# Mutating a minibinder against a helix-turn-helix regulator

An arginine on a strand of the target, a helix-turn-helix transcriptional regulator from Eubacteriales, marks the site for this 68-residue minibinder. The site also takes in a helix bearing more positive charge and a loop rich in proline and valine.

Target sequence: MENLQDTTINCPYMTMQRLLSGKWTLLILCYLRRGALRFSELMRYMPTLTQATLTKQLRKLENDDLIKRTIYPEVPPRVEYELTETGKELLPVLDTLGQFGMKYLSTHLNIKPEEICSDAGTMDCRCHAIKTK

Starting binder: SKERLKKIIEYARVAKENLETAEYYLDLAIEAENNGDDEDTVDALYAASETYVDIAKVMIREVAKLLA

Predicted starting complex, target first:
Amino acid sequence: MENLQDTTINCPYMTMQRLLSGKWTLLILCYLRRGALRFSELMRYMPTLTQATLTKQLRKLENDDLIKRTIYPEVPPRVEYELTETGKELLPVLDTLGQFGMKYLSTHLNIKPEEICSDAGTMDCRCHAIKTK
Amino acid sequence: SKERLKKIIEYARVAKENLETAEYYLDLAIEAENNGDDEDTVDALYAASETYVDIAKVMIREVAKLLA
């Protein structure tokens, strides 16, 4: 009948909302900024995730062509994930989001500088959610 | 040679172990789907099964190269 969805077809903001959807999407992309990581390394950085949940999140990112998986035929096999070229193109956008997040934390939530993760996307920074209340 | 044969056997054993793990997750996924578990749980179990199949496939290819 009437197609109200025609006004949202090919919306770039709705596309980005879908690409970045999920609790762990931004963090996984940030962890991969410096190069490939093993599945076990990602698990260590996000210890509250189950193995199955991380696998699903990585599958989504693969399907969106933001990361790629490489399986090395070692014993035991080594499974690594890294950003695709498309995923690397997203990094400046993530940097801008992070800058706004830093400003929002300090300006609107009054989170003290020492409580804000200053090294977003580094291996040593887990970017823990800082409680707003 | 001795070393080539050892690699064939070891790689085949690894492939077998990963297929067994894939079957375990496949059975869990089918059971969860039959029980009406939420879609996210079912999808995660299928994704895990597929990952172990992919690992086994890589090891099987290495065995095939060594047999050629």

At the start, D40, E50 and D54 on the binder's second helix form salt bridges with target K56, R59 and R69, respectively. Binder I55, V58 and M59 cover a nonpolar patch around target I71 and P77, while the first helix rests against target V75. All structures and effects described here come from computational prediction, and none is measured. Each candidate is built from the best design so far, the current lead, and compared with it.

## D40R and D54E

Relative to the starting design, D40R with D54E is predicted to bind far worse. Both second-helix aspartates originally pair with positive target residues, K56 and R69. The candidate cannot be placed reliably on the target. Arginine plausibly repels K56, and the longer glutamate may fit R69 poorly, but the effects cannot be separated.

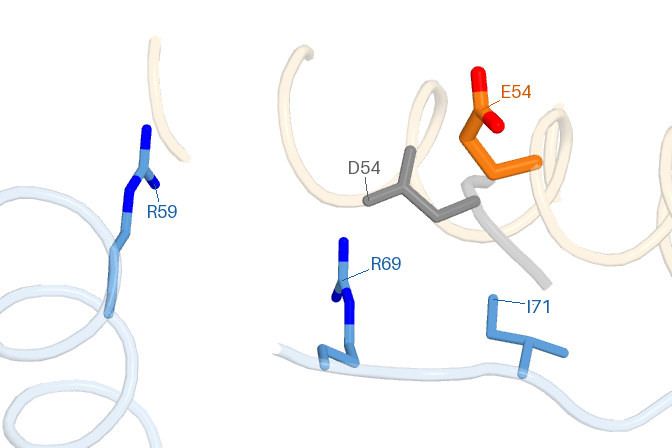
Binder D54E near target R59, R69 and I71, with the old side chain gray, the new one orange and target residues blue. In every panel, a dashed line is a polar contact in that particular model; some don't hold up in repeat predictions, and the text doesn't count them.

## E10D and Y25H

Think of E10D with Y25H as roughly neutral for predicted binding. On the first helix, the shorter D10 only grazes target V75, and H25 gives up the tyrosine's faint contact with target Q51. Binder Y52 also loses its hydrogen bond to Q51, so these contacts appear dispensable here. The starting design stays the lead.

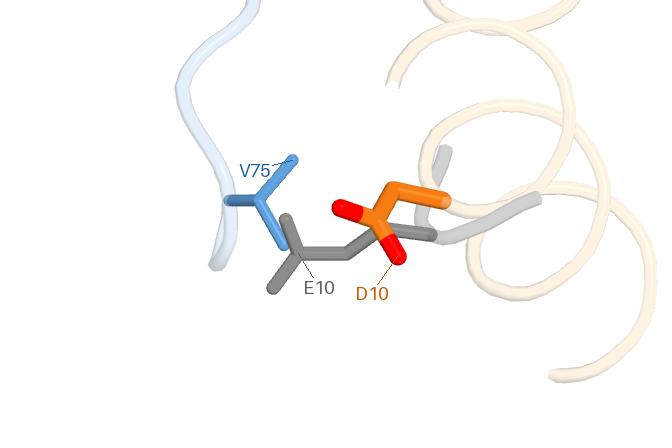
Binder E10D beside target V75.

## E10Y and A47R

In this binder, E10Y with A47R sharply reduces predicted binding. Before mutation, E10 lies against target V75, and A47 on the second helix just reaches target T55 and R59. No dependable bound arrangement emerges. A long, positive side chain may be both crowded and repelled there, although the tyrosine could contribute.

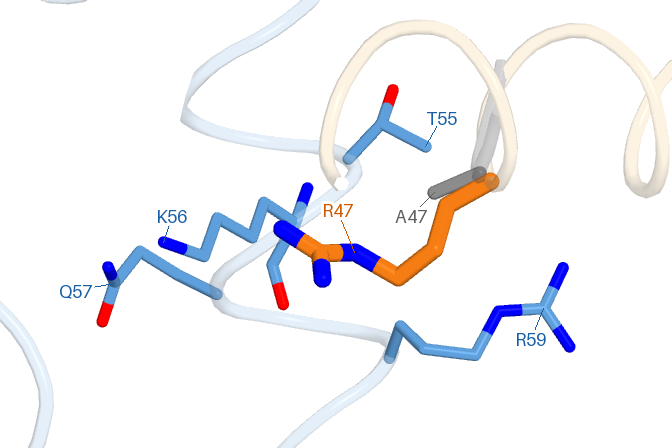
Binder A47R, overlaid on the earlier design's pose, near target T55, K56, Q57 and R59.

## A47Q and Y52S

Introduced together, A47Q and Y52S give a computed affinity that is compromised. Glutamine adds bulk near target T55 and R59, while serine replaces the second-helix tyrosine that hydrogen-bonds to target Q51. The candidate's placement is uncertain, and either change could be responsible.

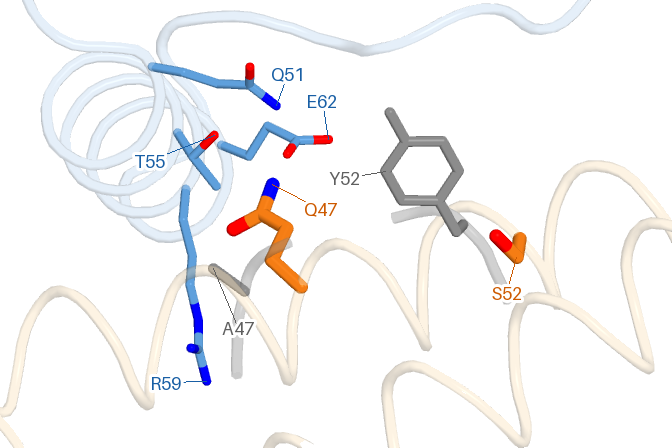
Binder A47Q and Y52S with target Q51, T55, R59 and E62.

## N18L and E50D

The predicted affinity of the N18L and E50D candidate rises above that of the current lead. On the first helix, L18 brushes target P77, as the asparagine does. On the second, D50 gives up the salt bridge to target R59, while elsewhere binder Y11 gains contact with target P73. Leucine may suit the nonpolar loop better, but the contacts do not clearly explain the gain. Both mutations are carried forward.

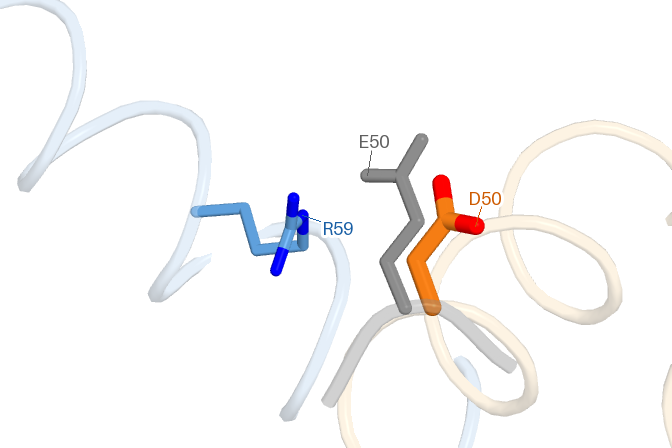
Binder E50D beside target R59.

## E10I and T51E

The expected effect of E10I with T51E is stronger binding. I10 keeps the contact with target V75. In the middle of the second helix, T51 touches target T55 and hydrogen-bonds to target R59. Its replacement, E51, still touches T55, forms salt bridges with target R59 and R69, and hydrogen-bonds to target Y81. A carboxylate long enough to reach these arginines is the likelier source of the gain, though it is not tested alone. This candidate becomes the lead.

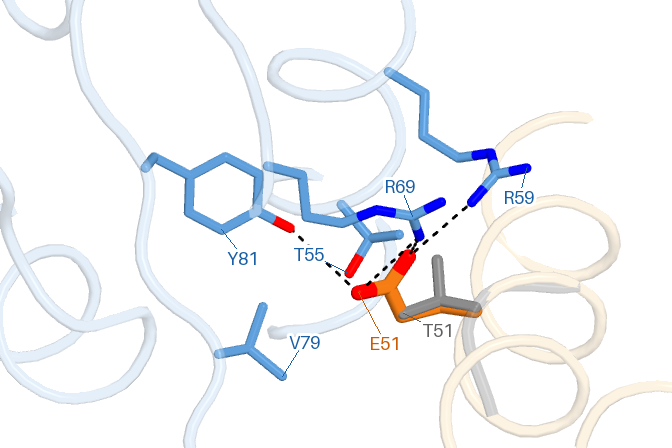
Binder T51E among target T55, R59, R69, V79 and Y81.

## V14I and L45I

Compared with the current lead, V14I with L45I is predicted to bind far worse. On the first helix, I14 meets target V75 and P77 just as valine does. On the second, I45 loses only a marginal contact with target A52. These small differences do not account for so large a drop.

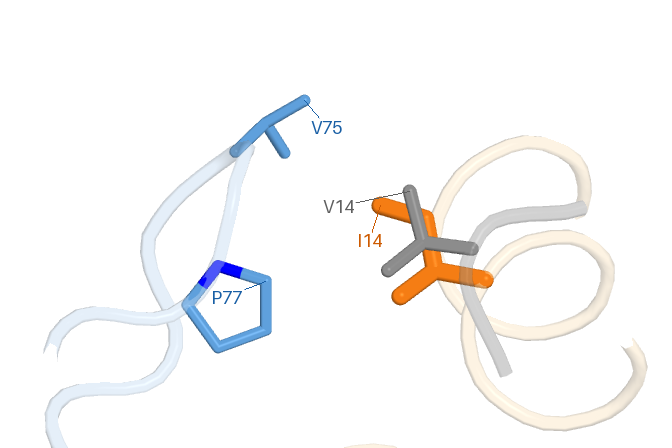
Binder V14I against target V75 and P77.

## D40A and M59K

D40A with M59K amounts to a large downgrade in modelled binding. Alanine removes the charge that pairs with target K56, and lysine puts a charge where methionine lies against target P73 and P77. The complex has no trustworthy geometry, but losing a salt bridge and spoiling a nonpolar contact could each be costly.

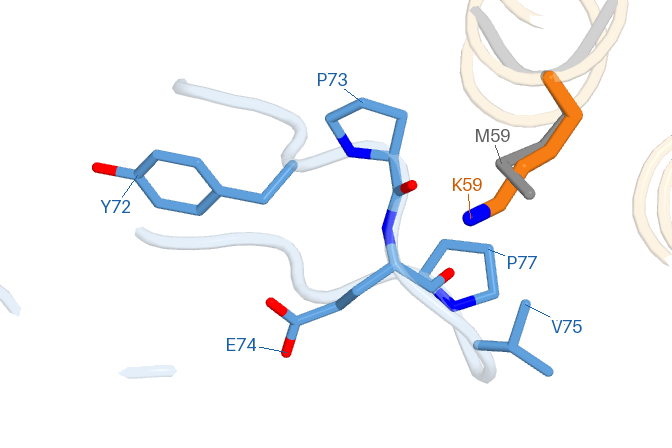
Binder M59K, overlaid on the earlier design's pose, with target Y72, P73, E74, V75 and P77.

## D54E and M59R

Here, D54E with M59R greatly reduces predicted binding. In the lead, D54 bridges target R59 and R69, and M59 covers the target's loop prolines. The candidate finds no clear position. Glutamate keeps the charge but may misplace it, and arginine may suit the proline rings as poorly as lysine would.

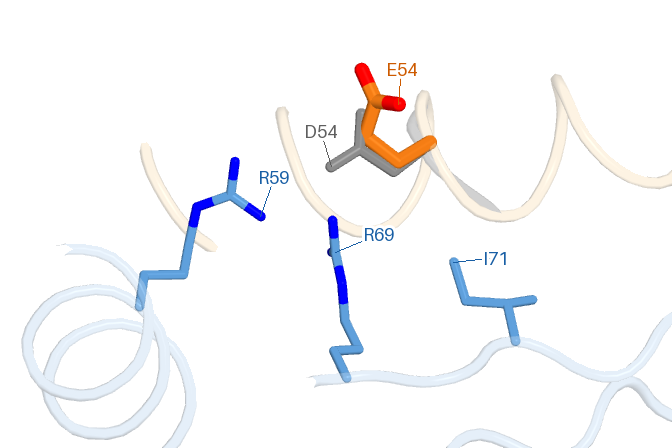
Binder D54E, overlaid on the earlier design's pose, near target R59, R69 and I71.

## A44K and D54W

Introducing A44K and D54W leaves the computed affinity severely compromised. The small A44 of the second helix normally tucks against target A52 and K56, where lysine would bring bulk and like charge. Tryptophan cannot replace the salt bridges of binder D54. Both explanations are inferences, since the candidate does not dock convincingly.

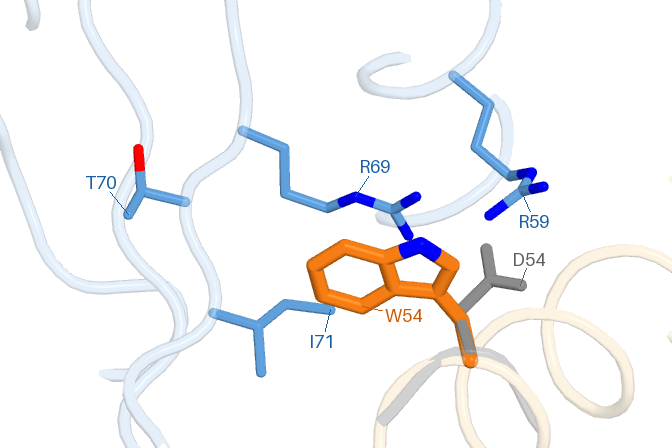
Binder D54W, overlaid on the earlier design's pose, near target R59, R69, T70 and I71.

## A44D and D54Y

With A44D and D54Y, predicted affinity sinks far below that of the current lead. The bound arrangement is again unresolved. An aspartate might be expected to attract target K56, but it may not fit alanine's snug position, or any benefit may be outweighed by losing the binder's charge at position 54.

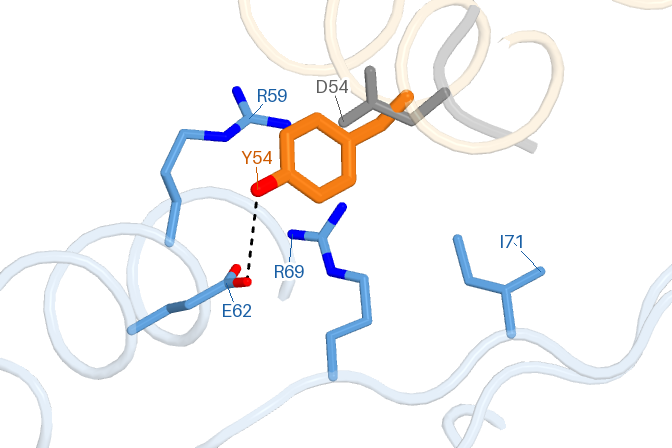
Binder D54Y near target R59, E62, R69 and I71.

## D50E and E62A

The expected effect of D50E with E62A is binding that is neither stronger nor weaker. E50 restores the salt bridge to target R59, and A62, late in the second helix, still touches target P73. Unless the effects cancel, neither that bridge nor the charge at binder position 62 matters much. The lead is unchanged.

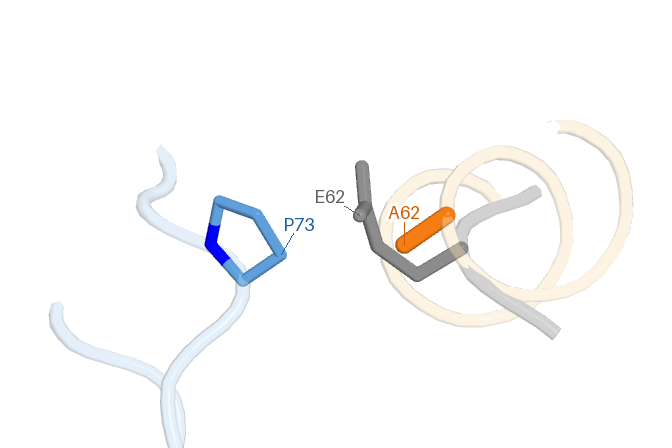
Binder E62A beside target P73.

## Y11R and D54N

Relative to the current lead, Y11R with D54N is modelled to bind far worse. In the lead, Y11 lies against target P73 and V75 and hydrogen-bonds to the P73 backbone. Asparagine keeps the shape of D54 without the charge that pairs with the target arginines. With no reliable complex to inspect, the loss could reflect the missing charge, the missing aromatic ring or both.

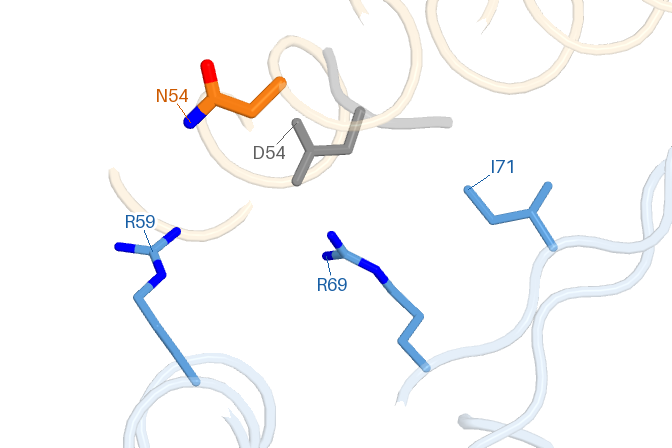
Binder D54N near target R59, R69 and I71.

## T41D and M59F

Think of T41D with M59F as an upgrade to predicted binding. Position 41, on the second helix, makes no lasting target contact with either side chain. F59 keeps methionine's contacts with target P73 and P77 and adds target E74. Aromatic rings pack well against proline, which may explain the gain, though D41 could help through longer-range attraction to the positive site.

Elsewhere, binder L18 settles onto target P77, and binder D40 gains a backbone hydrogen bond with target K56. Binder I10 and Y11 loosen their packing on target V75 and P73, respectively. Both mutations join the lead.

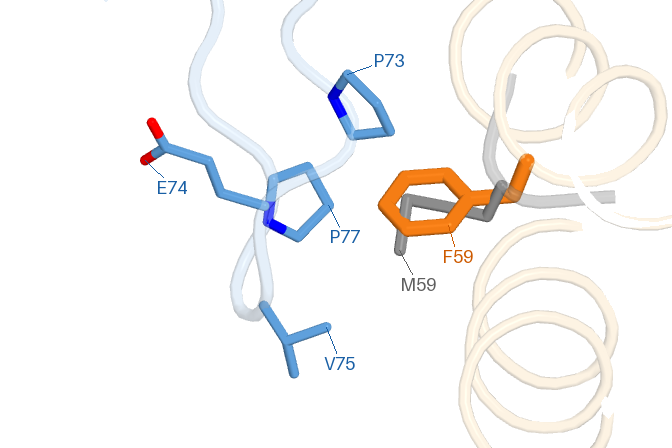
Binder M59F against target P73, E74, V75 and P77.

## K6R and I10E

In this binder, K6R with I10E does not appreciably alter predicted binding. Position 6, on the first helix, stays clear of the target, while E10 regains closer contact with target V75. This tolerance of glutamate hints that the earlier gain owes more to T51E than to E10I. Neither new mutation is kept.

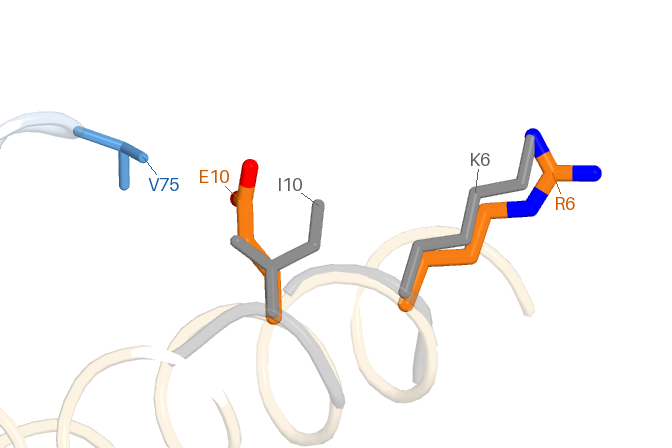
Binder I10E and K6R, shown with target V75.

## K16E and E51M

Introduced into the lead, K16E and E51M give a lower computed affinity. Position 16, on the first helix, does not engage the target either way. M51 finds nonpolar contacts with target F39, T55 and V79 but forfeits glutamate's polar bonds to target R59, R69 and Y81. Binder D50 takes over from D54 in bridging to R59, and binder Y11 slips off target V75. The new packing seems a poor substitute for the charged network.

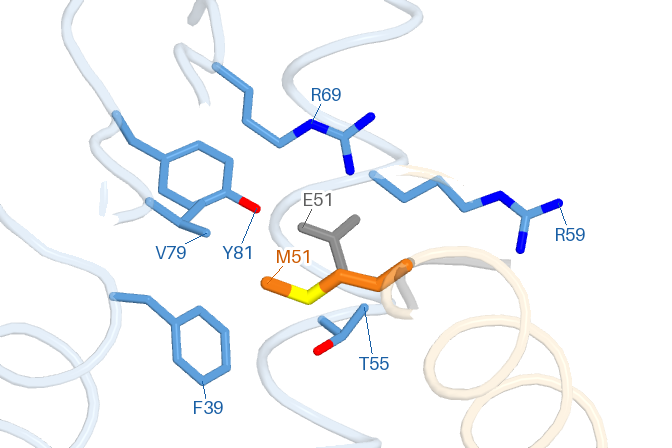
Binder E51M among target F39, T55, R59, R69, V79 and Y81.

## D50N and F59L

The modelled affinity of the D50N and F59L candidate falls far below that of the current lead. N50, like aspartate, only skims target R59. L59 still meets target P73 and P77 but no longer E74. On the first helix, I10 and Y11 gain packing against the target loop while V14 and L18 lose some. Leucine may cover the loop less well than phenylalanine, although the lost negative charge could matter too.

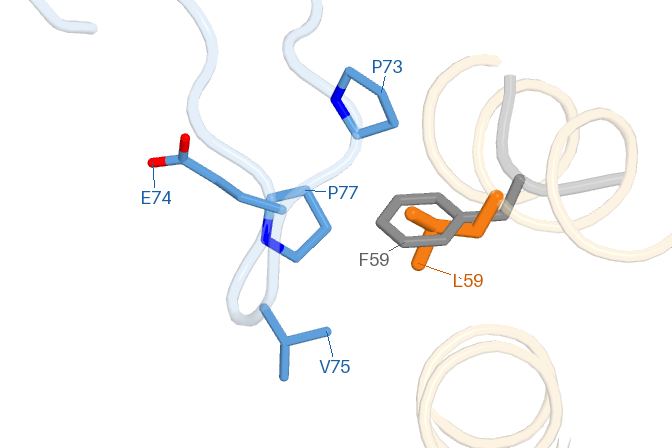
Binder F59L against target P73, E74, V75 and P77.

## Y25L and A47V

The expected effect of Y25L with A47V is much weaker binding. L25 loses a slight contact with target Q51. Where A47 rests on target K56, valine also presses on target T55 and R59. Binder D43 and D50 gain salt bridges to K56 and R59, respectively, but binder L18 leaves target P77. Despite the added contacts, the branched valine may shift the binder unfavorably or suit its helix less well.

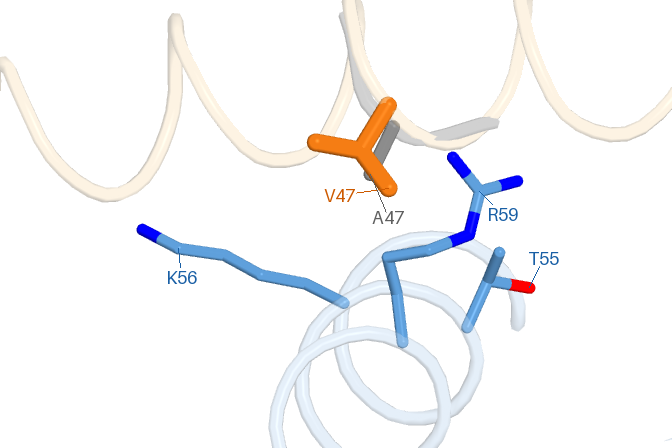
Binder A47V against target T55, K56 and R59.

## The design with E10I, N18L, T41D, E50D, T51E and M59F

The best design overall is the lead that emerges from the T41D and M59F candidate. It is predicted to bind far better than the start, with a confidently modelled interface.

Final binder: SKERLKKIIIYARVAKELLETAEYYLDLAIEAENNGDDEDDVDALYAASDEYVDIAKVFIREVAKLLA

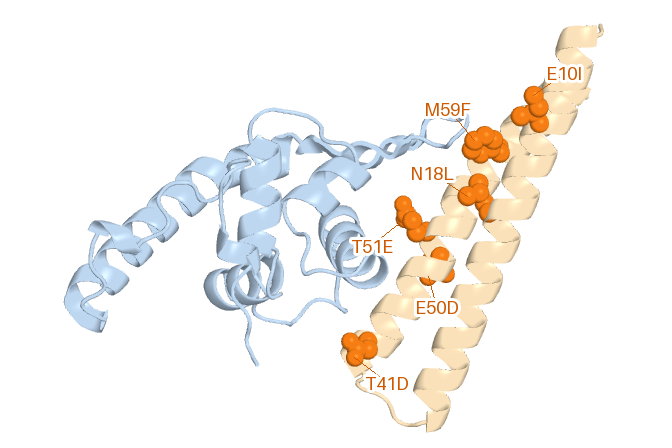
The whole final complex, with the target pale blue, the binder pale orange and side chains that differ from the start as orange spheres.

## What this target wants from a binder

The predictions favor an acidic second helix facing the target's positive residues: glutamate at binder position 51 and aspartate at 54 for target R59 and R69, and aspartate at 40 for target K56. Alanines at binder positions 44 and 47 appear to let the helices sit close together.

Against the target's strands and loop, they favor nonpolar side chains. Binder I55 and V58 cover target I71, phenylalanine at 59 spans target P73 and P77, and binder Y11, V14 and L18 meet the loop from the first helix. Binder positions 6, 10 and 62 look more tolerant, and either acid seems acceptable at 50.

The predictions disfavor replacing binder D54, even with glutamate or asparagine, enlarging A44 or A47, removing the acid at 40 or 51, and placing a positive charge at 59. Even the conservative pair V14I and L45I fares badly. Because every candidate changes two positions, these preferences are inferred from paired outcomes, and the case for keeping D54 rests on the most examples.